Nanobody variants against a Desulfoluna acyl-CoA N-acyltransferase

The target is an acyl-CoA N-acyltransferase from Desulfoluna, and the binder is a nanobody of 118 residues, numbered sequentially along the chain rather than by an antibody scheme. Nothing here is measured: every structure is modelled, and every outcome comes from computation rather than an assay.

Target sequence: MAEMTIREARVQDADTLADMIRLSHRDVAERFDLTKENCPKHPSFCLDSWVQADFQRGVRYFFLDTDGSPSGCMALERASDQEMYVERLSVLPHRRRCGAGIRLVAHALGEAANLGVDTLGIGIISEFSELKAWYRSLGFETESVKHFDHLPFEVCFMKRWVPVTV

Starting nanobody: QVQLVESGGGLVQPGGSLRLSCAASGFLLRNYDMNWYRQVPGQGLEWVTSIDTQGDTKYADSVKGRFTVSRDNPKSTVSLQMNSLKPEDTGVYYCMAKAVRIYAPAHWGQGTQVTVSS

Modelled complex:
């Protein structure tokens, strides 16, 4: 049975985080024809400098380790006093379908609860029906669907309520 | 209840100065690149200046050396110091917040009037 643990990343991990984010999102970019020209900020193009800048503004990163090796990661960004977002949720392709994403989202909910935040949010490519259904199975509900002039797709924003800490 | 509120506009003589302020609420300013735009009569909406989350600034050529943008993330404010004002600087000035995260809405203020006239 694979053993999964979560640990907080540090700024010196930026290279490893960026590599993992790129590899984990490459198939999404291919599926939706995303390039540096039409969607330059897509996670499949992540640079270590983006991760370093995120750390500098207070974003927290977490690794998921499987059997002692990094197999996934995510970023947690506090958007307001009431909202936290999961960004760049990443699971390496060969480690998928083992509950890694569920463990990362569960950790995000725990961190949000510790901070007293009301909601945990995400944004996804609206046409990515499988990912939308997956988030829905984790208790997220669609908040809105929006068009942005700088993106070649509509964005589906989803959120879920954070459990109150006892 | 995200909000951006500009203030500090008014009437000033050519060569004078104004300081605009943009107060943000309902979101954390540190996560946003901040911008000033202006609506100049007869010319449409034009970009004036930006300050990113790292504090790096950019200016339109027409305002370089005269305008200075700054941010105070703990106070949730952005300021625009405008010196050596000219009649062509007349317009409605808007503050705009653009999130660093890829899937986030931009936020616009309602604007403040700046009039440079002798």
């Amino acid at each position: 049975m694979a053993e999964m643990t979560i640990r907080e990343a540090r700024v010196q991990d930026a290279d490893t985080l960026a590599d993992m984010i790129r590899l984990s999102h490459r198939d999404v970019a291919e599926r939706f024809d995303l390039t540096k020209e039409n969607c330059p900020k897509h996670p499949s193009f992540c640079l270590d400098s983006w991760v370093q800048a995120d750390f500098q503004r207070g974003v927290r990163y977490f690794f998921l380790d499987t059997d002692g090796s990094p197999s996934g990661c995510m970023a947690l960004e506090r958007a307001s006093d009431q909202e936290m977002y999961v960004e760049r949720l990443s699971v390496l392709p060969h480690r998928r379908r083992c509950g890694a994403g569920i463990r990362l989202v569960a950790h995000a909910l725990g961190e949000a609860a510790n901070l007293g935040v009301d909601t945990l949010g995400i944004g996804i490519i609206s046409e990515f029906s499988e990912l939308k259904a997956w988030y829905r199975s984790l208790g997220f509900e669609t908040e809105s669907v929006k068009h942005f002039d700088h993106l070649p797709f509509e964005v589906c924003f989803m959120k879920r309520w954070v459990p109150v800490t006892v | 209840q995200v909000q951006l509120v500009e203030s500090g506009g008014g009437l000033v003589q050519p060569g004078g100065s104004l300081r605009l302020s943009c107060a943000a609420s309902g979101f954390l300013l540190r996560n946003y690149d901040m911008n000033w735009y202006r609506q100049v009569p007869g010319q449409g909406l034009e970009w004036v200046t930006s300050i990113d989350t790292q504090g790096d600034t950019k200016y339109a050529d027409s305002v370089k050396g005269r305008f200075t943008v700054s941010r105070d993330n703990p106070k949730s404010t952005v300021s625009l110091q405008m010196n050596s004002l000219k009649p062509e600087d007349t317009g409605v000035y808007y503050c705009m917040a653009k999130a660093v995260r890829i899937y986030a809405p931009a936020h616009w203020g309602q604007g403040t009037q700046v009039t440079v006239s002798s």

The site includes a helix carrying target Ala53, Gln56 and Arg57, a strand and loop running from Glu77 through Ser80, and a largely hydrophobic patch around Phe148, Leu151, Phe153, Val155 and Phe157. The nanobody's CDR1 lies along the strand and loop, CDR2 meets the helix, and CDR3 reaches the patch. Each mutant is built on and compared with the reference, the best design so far, which at first is the starting nanobody.

The first mutant is Gly26→Tyr in CDR1, where the glycine only grazes target Ser80. It comes out behind in the prediction. The tyrosine finds no lasting contact, and binder Asn31 loses its hydrogen bond to target Glu77, so the replacement may unsettle the loop while adding nothing.

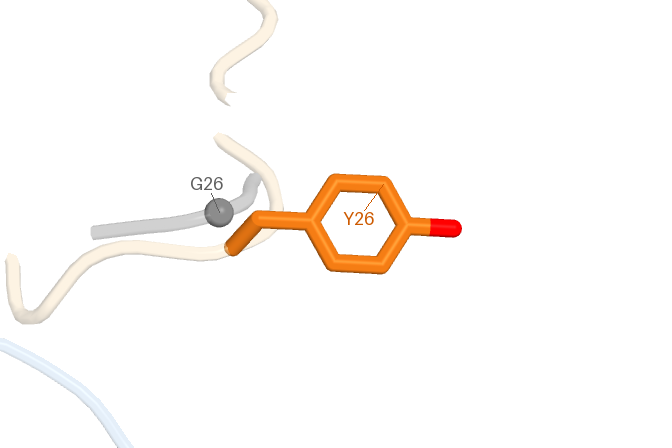
Gly26→Tyr, with no target residue close enough to draw; in close-ups the old side chain is gray, the new one orange and target residues blue. These views use one predicted model apiece and draw its polar contacts as dashes; a bond that most other predictions lack is treated as absent in the text.

Tyr103→Phe/Ala104→Ile alters CDR3. The tyrosine rests against target Gly123, Leu151, Phe153, Val155 and Phe157, while the alanine brushes Phe148. The pair is predicted to bind far worse, and the model cannot place the nanobody reliably. The missing hydroxyl or the added bulk next door could be responsible.

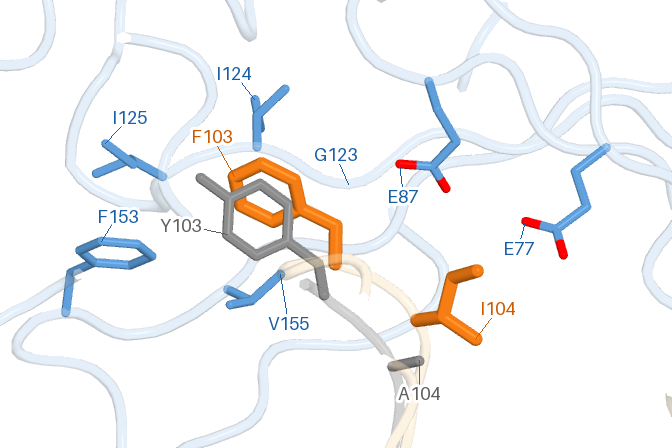
Tyr103→Phe/Ala104→Ile, with target Glu77, Glu87, Gly123, Ile124, Ile125, Phe153 and Val155.

Gly26→Asp puts a negative charge at the glycine that skims target Ser80. This is predicted to diminish binding. No dependable pose emerges, so contacts cannot explain the result.

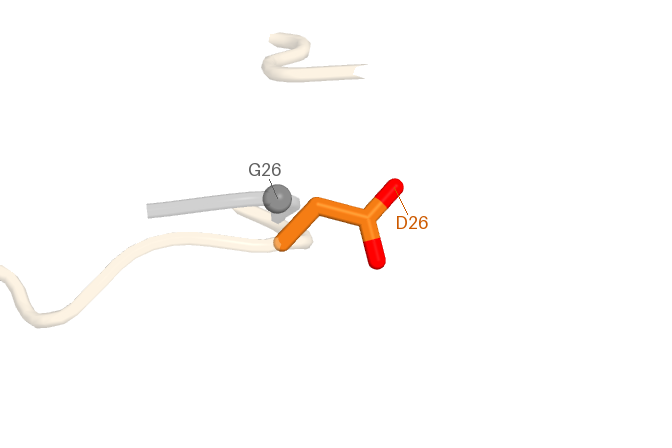
Gly26→Asp, with no target residue near enough to show.

Next is Leu28→Phe/Asn31→Gln in CDR1. The leucine lies on target Arg78, Ala79 and Ser80; the asparagine packs against Glu77 and hydrogen-bonds to it, to Arg57 and to the Arg78 backbone. The mutant is predicted to bind more tightly and becomes the reference. Phe28 extends the packing to target Asp81 and forms a backbone-to-backbone hydrogen bond with Ala79. Gln31 trades the Glu77 hydrogen bond for one to the Arg57 backbone and keeps the other contacts. A broader ring and a longer amide plausibly seat CDR1 better, though their shares cannot be separated here.

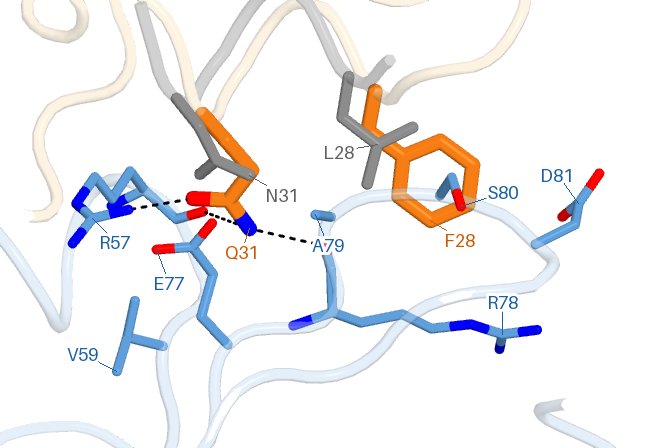
Leu28→Phe/Asn31→Gln, with target Arg57, Val59, Glu77 and Arg78 through Asp81.

Phe28→Trp enlarges the ring that covers target Arg78 through Asp81. Predicted binding is about unchanged, and phenylalanine stays. Tryptophan keeps most of the packing and the backbone bond, and hydrogen-bonds to Asp81. That gain may be offset elsewhere, as binder Gln31 loses its bond to the target Arg57 backbone and binder Gln54 its bond to target Gln56.

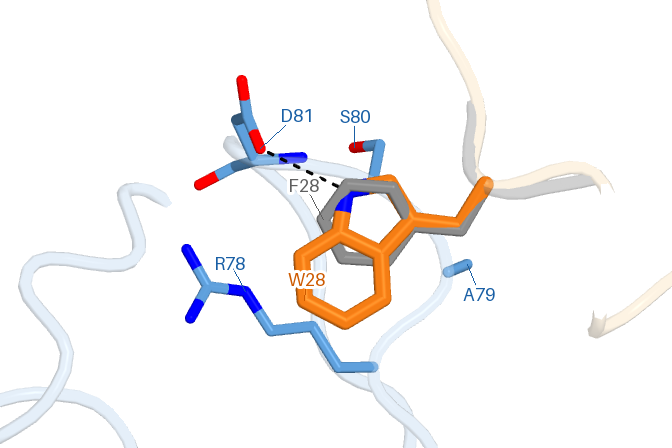
Phe28→Trp, with target Arg78, Ala79, Ser80 and Asp81.

Val100→Ile lengthens a CDR3 side chain that leans on target Arg57. The prediction puts this mutant behind. Isoleucine still meets Arg57, but its neighbours adjust: binder Arg101 now packs on target Glu77, Tyr103 exchanges target Phe157 for Ile124, and Pro105 picks up Phe157. The extra carbon may nudge CDR3 into a poorer fit.

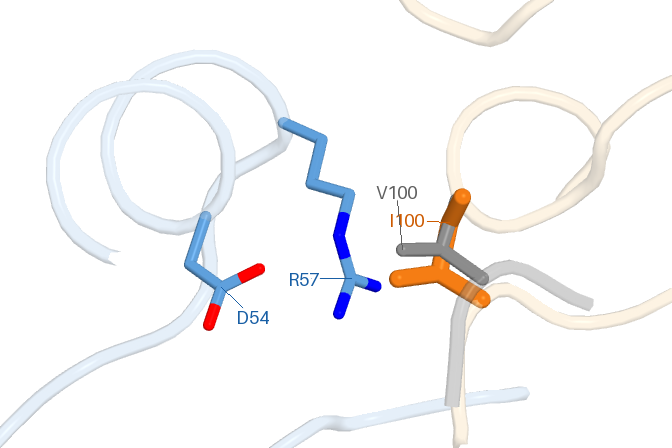
Val100→Ile, with target Asp54 and Arg57.

Gln54→Met/Val100→Thr changes both residues' polarity. The CDR2 glutamine touches target Ala53 and Gln56, hydrogen-bonding to the latter, and the valine sits against target Arg57. The mutant is predicted to bind more weakly. Methionine retains only packing on Gln56, threonine hydrogen-bonds to Arg57 instead of packing there, and binder Arg101 adds packing on target Glu77. The new contacts apparently fail to repay the losses, but either replacement could be the cause.

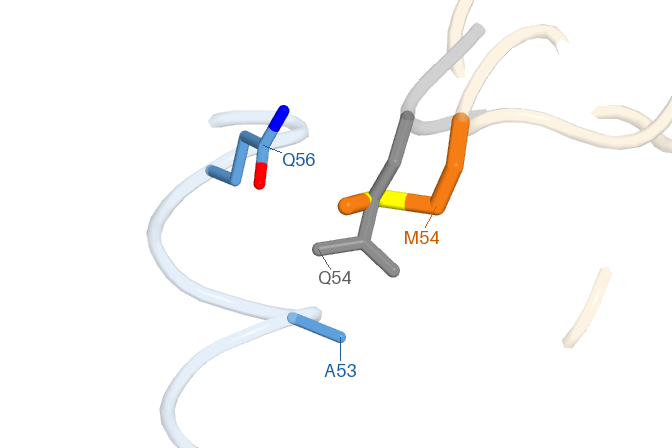
Gln54→Met, with target Ala53 and Gln56.

Phe28→Ile/Tyr103→Phe alters the ring on the target's Arg78 to Asp81 stretch and the ring on its hydrophobic patch. It comes out far behind in the prediction. Ile28 keeps the backbone bond but no longer reaches Asp81. Phe103 keeps the tyrosine's partners and adds target Ile124, and binder Arg30 gains packing on target Arg57. These modest changes do not explain so large a drop. Both mutants carrying Phe103 fare badly, though neither isolates it.

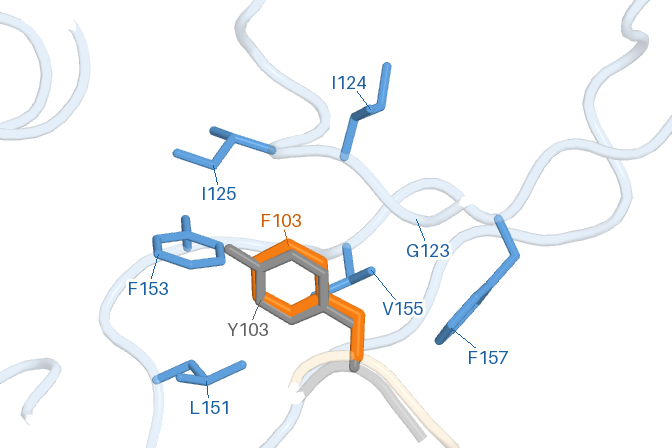
Tyr103→Phe, with target Gly123, Ile124, Ile125, Leu151, Phe153, Val155 and Phe157.

Pro105→Val replaces the CDR3 proline that rests on target Phe148. The replacement is predicted to boost binding and is carried forward. Valine holds Phe148 and also reaches target Lys146. Its branched side chain probably covers more of the patch's edge, including the lysine's hydrocarbon stem, and removing proline may let the backbone settle.

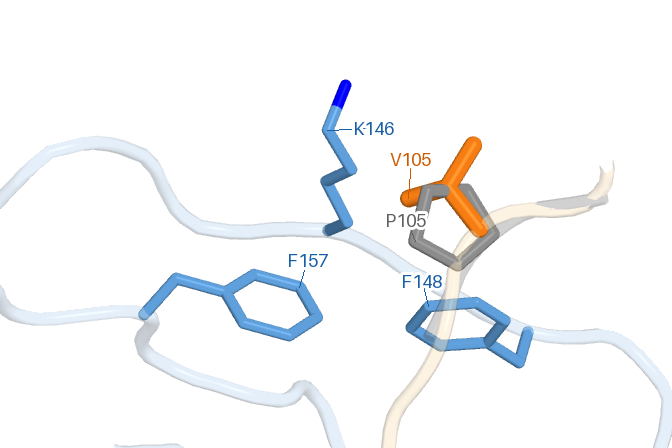
Pro105→Val, with target Lys146, Phe148 and Phe157.

In Phe27→Tyr/Phe28→Leu, the first ring only brushes target Ala79 and Ser80, while the second spans Arg78 through Asp81. Predicted binding is much worse, with no trustworthy placement of the nanobody. Losing the ring at 28 is a plausible cause, but the new hydroxyl at 27 may contribute.

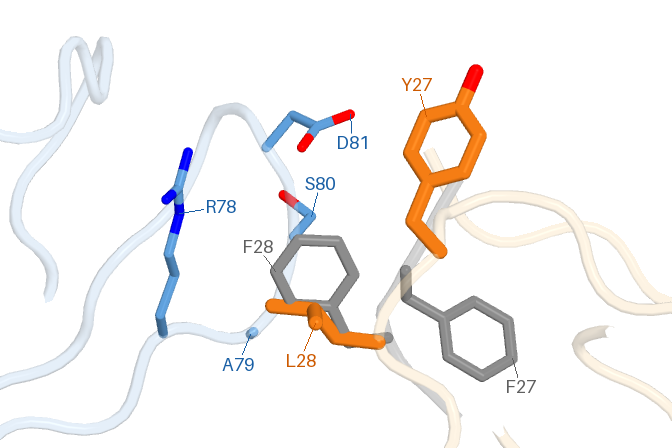
Phe27→Tyr/Phe28→Leu laid onto the earlier pose, with target Arg78 through Asp81.

Phe28→Met offers a flexible hydrophobic chain in place of the ring on target Arg78 through Asp81. It is predicted to bind far more weakly, and the model settles on no convincing complex. Since this replacement stands alone, it suggests that hydrophobicity is insufficient and that a flat, rigid side chain suits this surface.

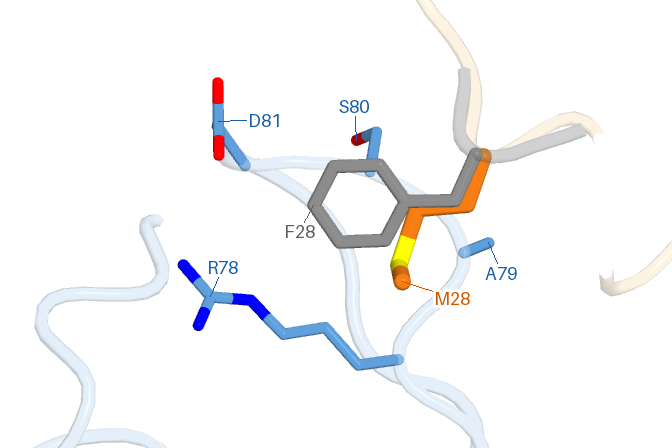
Phe28→Met laid onto the earlier pose, with target Arg78 through Asp81.

Thr53→Ala trims a CDR2 residue that presses on target Arg57. The mutant comes out ahead in the prediction and is the new reference. Alanine hardly contacts the arginine, so added packing is not the explanation. Binder Arg30, Gln31 and Val100 also approach Arg57, and the smaller side chain may relieve crowding there.

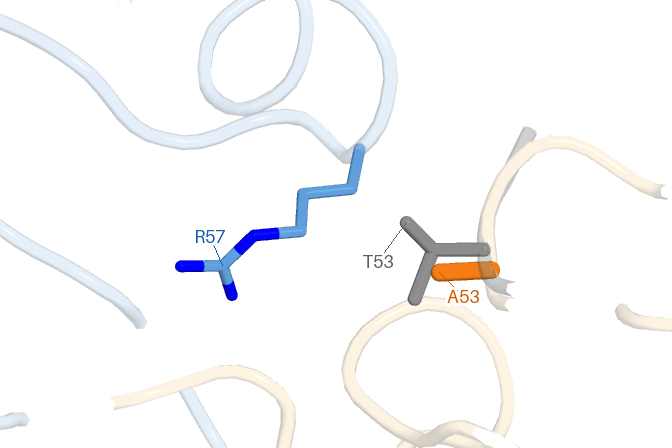
Binder Thr53→Ala, with target Arg57.

Phe28→Ile/Ala99→Ser pairs a replacement of the ring on target Arg78 through Asp81 with one at a CDR3 alanine that has no regular target partner. The combination is predicted to diminish binding greatly and yields no reliable pose. The result fits a preference for an aromatic residue at 28, although the serine's effect is unknown.

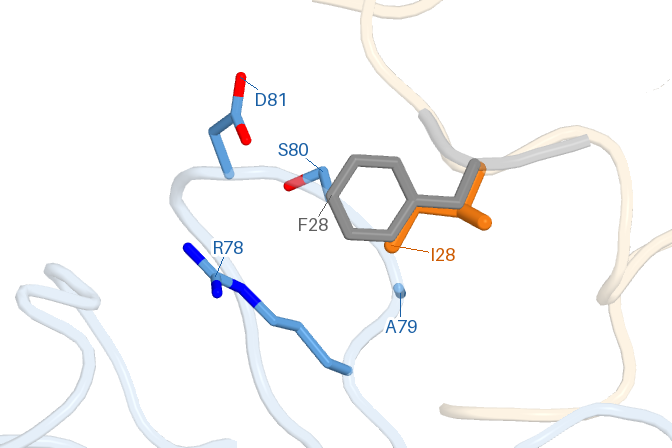
Phe28→Ile laid onto the earlier pose, with target Arg78 through Asp81.

Gly26→Phe returns to the glycine at the fringe of target Ser80. The mutant draws roughly level in the prediction and is not kept. The ring, too, only grazes Ser80. Bulk is therefore not always costly here; the contrast with tyrosine could reflect the hydroxyl or the different reference.

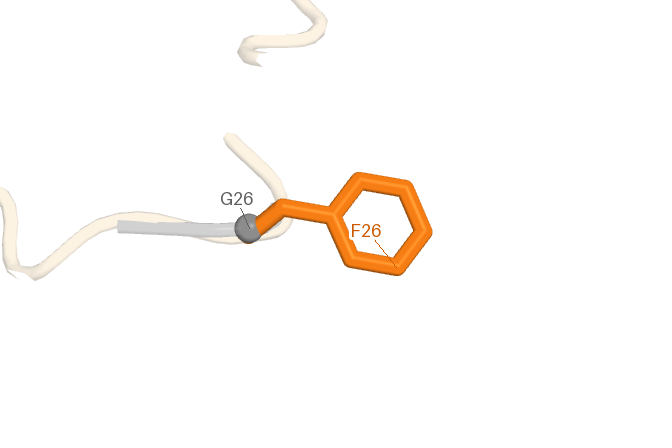
Gly26→Phe, with no target residue within drawing range.

Phe28→Leu, on its own, restores the starting residue where the ring covers target Arg78 through Asp81. The mutant is predicted to bind much worse. The pose shifts, leucine has no consistent target contact, and binder Gln54 leaves target Ala53. Leucine did hold this spot in the starting nanobody, so the design as it now stands seems to depend on the ring to keep its position.

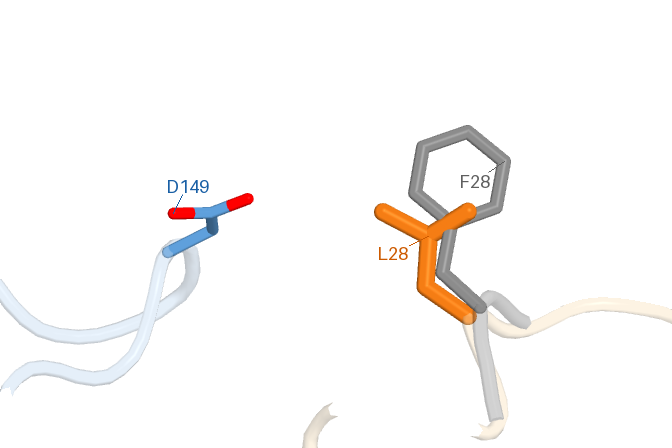
Phe28→Leu with the old binder laid onto the new pose, showing target Asp149.

Gly26→Ala/Arg101→Glu changes the glycine near target Ser80 and a CDR3 arginine that forms a salt bridge with target Glu77 and lies against Tyr85 and Glu87. It falls far behind in the prediction, without a credible pose. A negative charge facing those glutamates would likely be repelled, although the alanine's part is not tested separately.

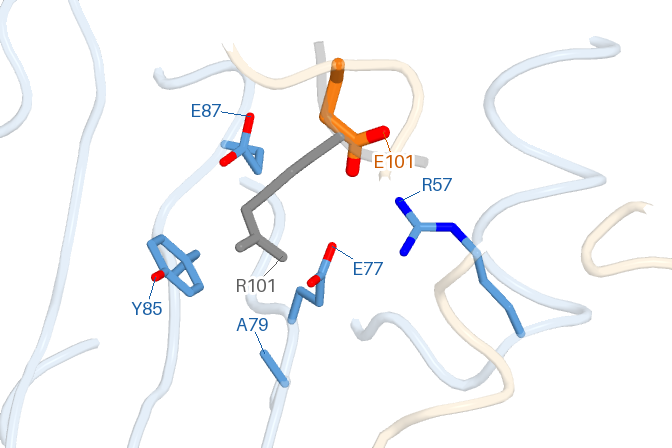
Arg101→Glu laid onto the earlier pose, with target Arg57, Glu77, Ala79, Tyr85 and Glu87.

Tyr32→Asn replaces a CDR1 ring that makes no sustained contact with the target. The mutant is predicted to bind better and becomes the reference. Asparagine makes no such contact either, so the interface offers no direct explanation; an effect on loop shape is possible.

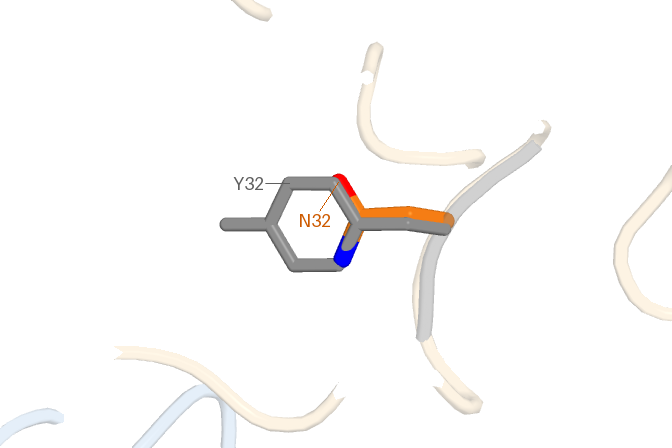
Tyr32→Asn, with no target residue close enough to appear.

The best design overall carries Leu28→Phe/Asn31→Gln/Tyr32→Asn/Thr53→Ala/Pro105→Val. It is predicted to bind far more tightly than the starting nanobody, and its interface is modelled with confidence.

Final nanobody: QVQLVESGGGLVQPGGSLRLSCAASGFFLRQNDMNWYRQVPGQGLEWVTSIDAQGDTKYADSVKGRFTVSRDNPKSTVSLQMNSLKPEDTGVYYCMAKAVRIYAVAHWGQGTQVTVSS

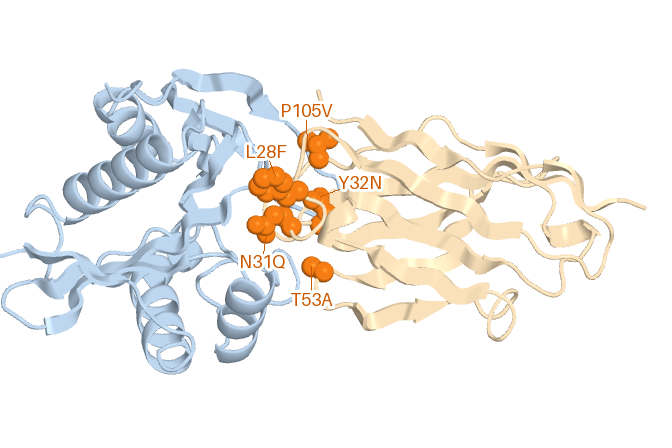
The whole final complex, with the target pale blue, the binder pale orange and side chains that differ from the start as orange spheres.

Against this target, the predictions favor an aromatic residue at binder position 28, lying along target Arg78 through Asp81 with a backbone hydrogen bond to Ala79. Phenylalanine and tryptophan serve about equally. In CDR3 they favor Arg101 facing the target's acidic Glu77 and Glu87, and Tyr103 on its hydrophobic patch, though both were replaced only alongside other residues. Valine suits position 105, against target Lys146 and Phe148, while binder Ile102 rests on target Lys41.

Around target Arg57, the favored arrangement has hydrogen bonds from binder Arg30 and Gln31, a compact valine at 100 and a small alanine at 53, with binder Gln54 nearby on target Ala53. Asparagine is preferred to tyrosine at binder position 32, for reasons the contacts leave open, and nothing tried at 26 improves on glycine. The predictions argue against aliphatic side chains at 28, isoleucine at 100, tyrosine or aspartate at 26 and, less certainly, a negative charge at 101 or loss of the hydroxyl at 103.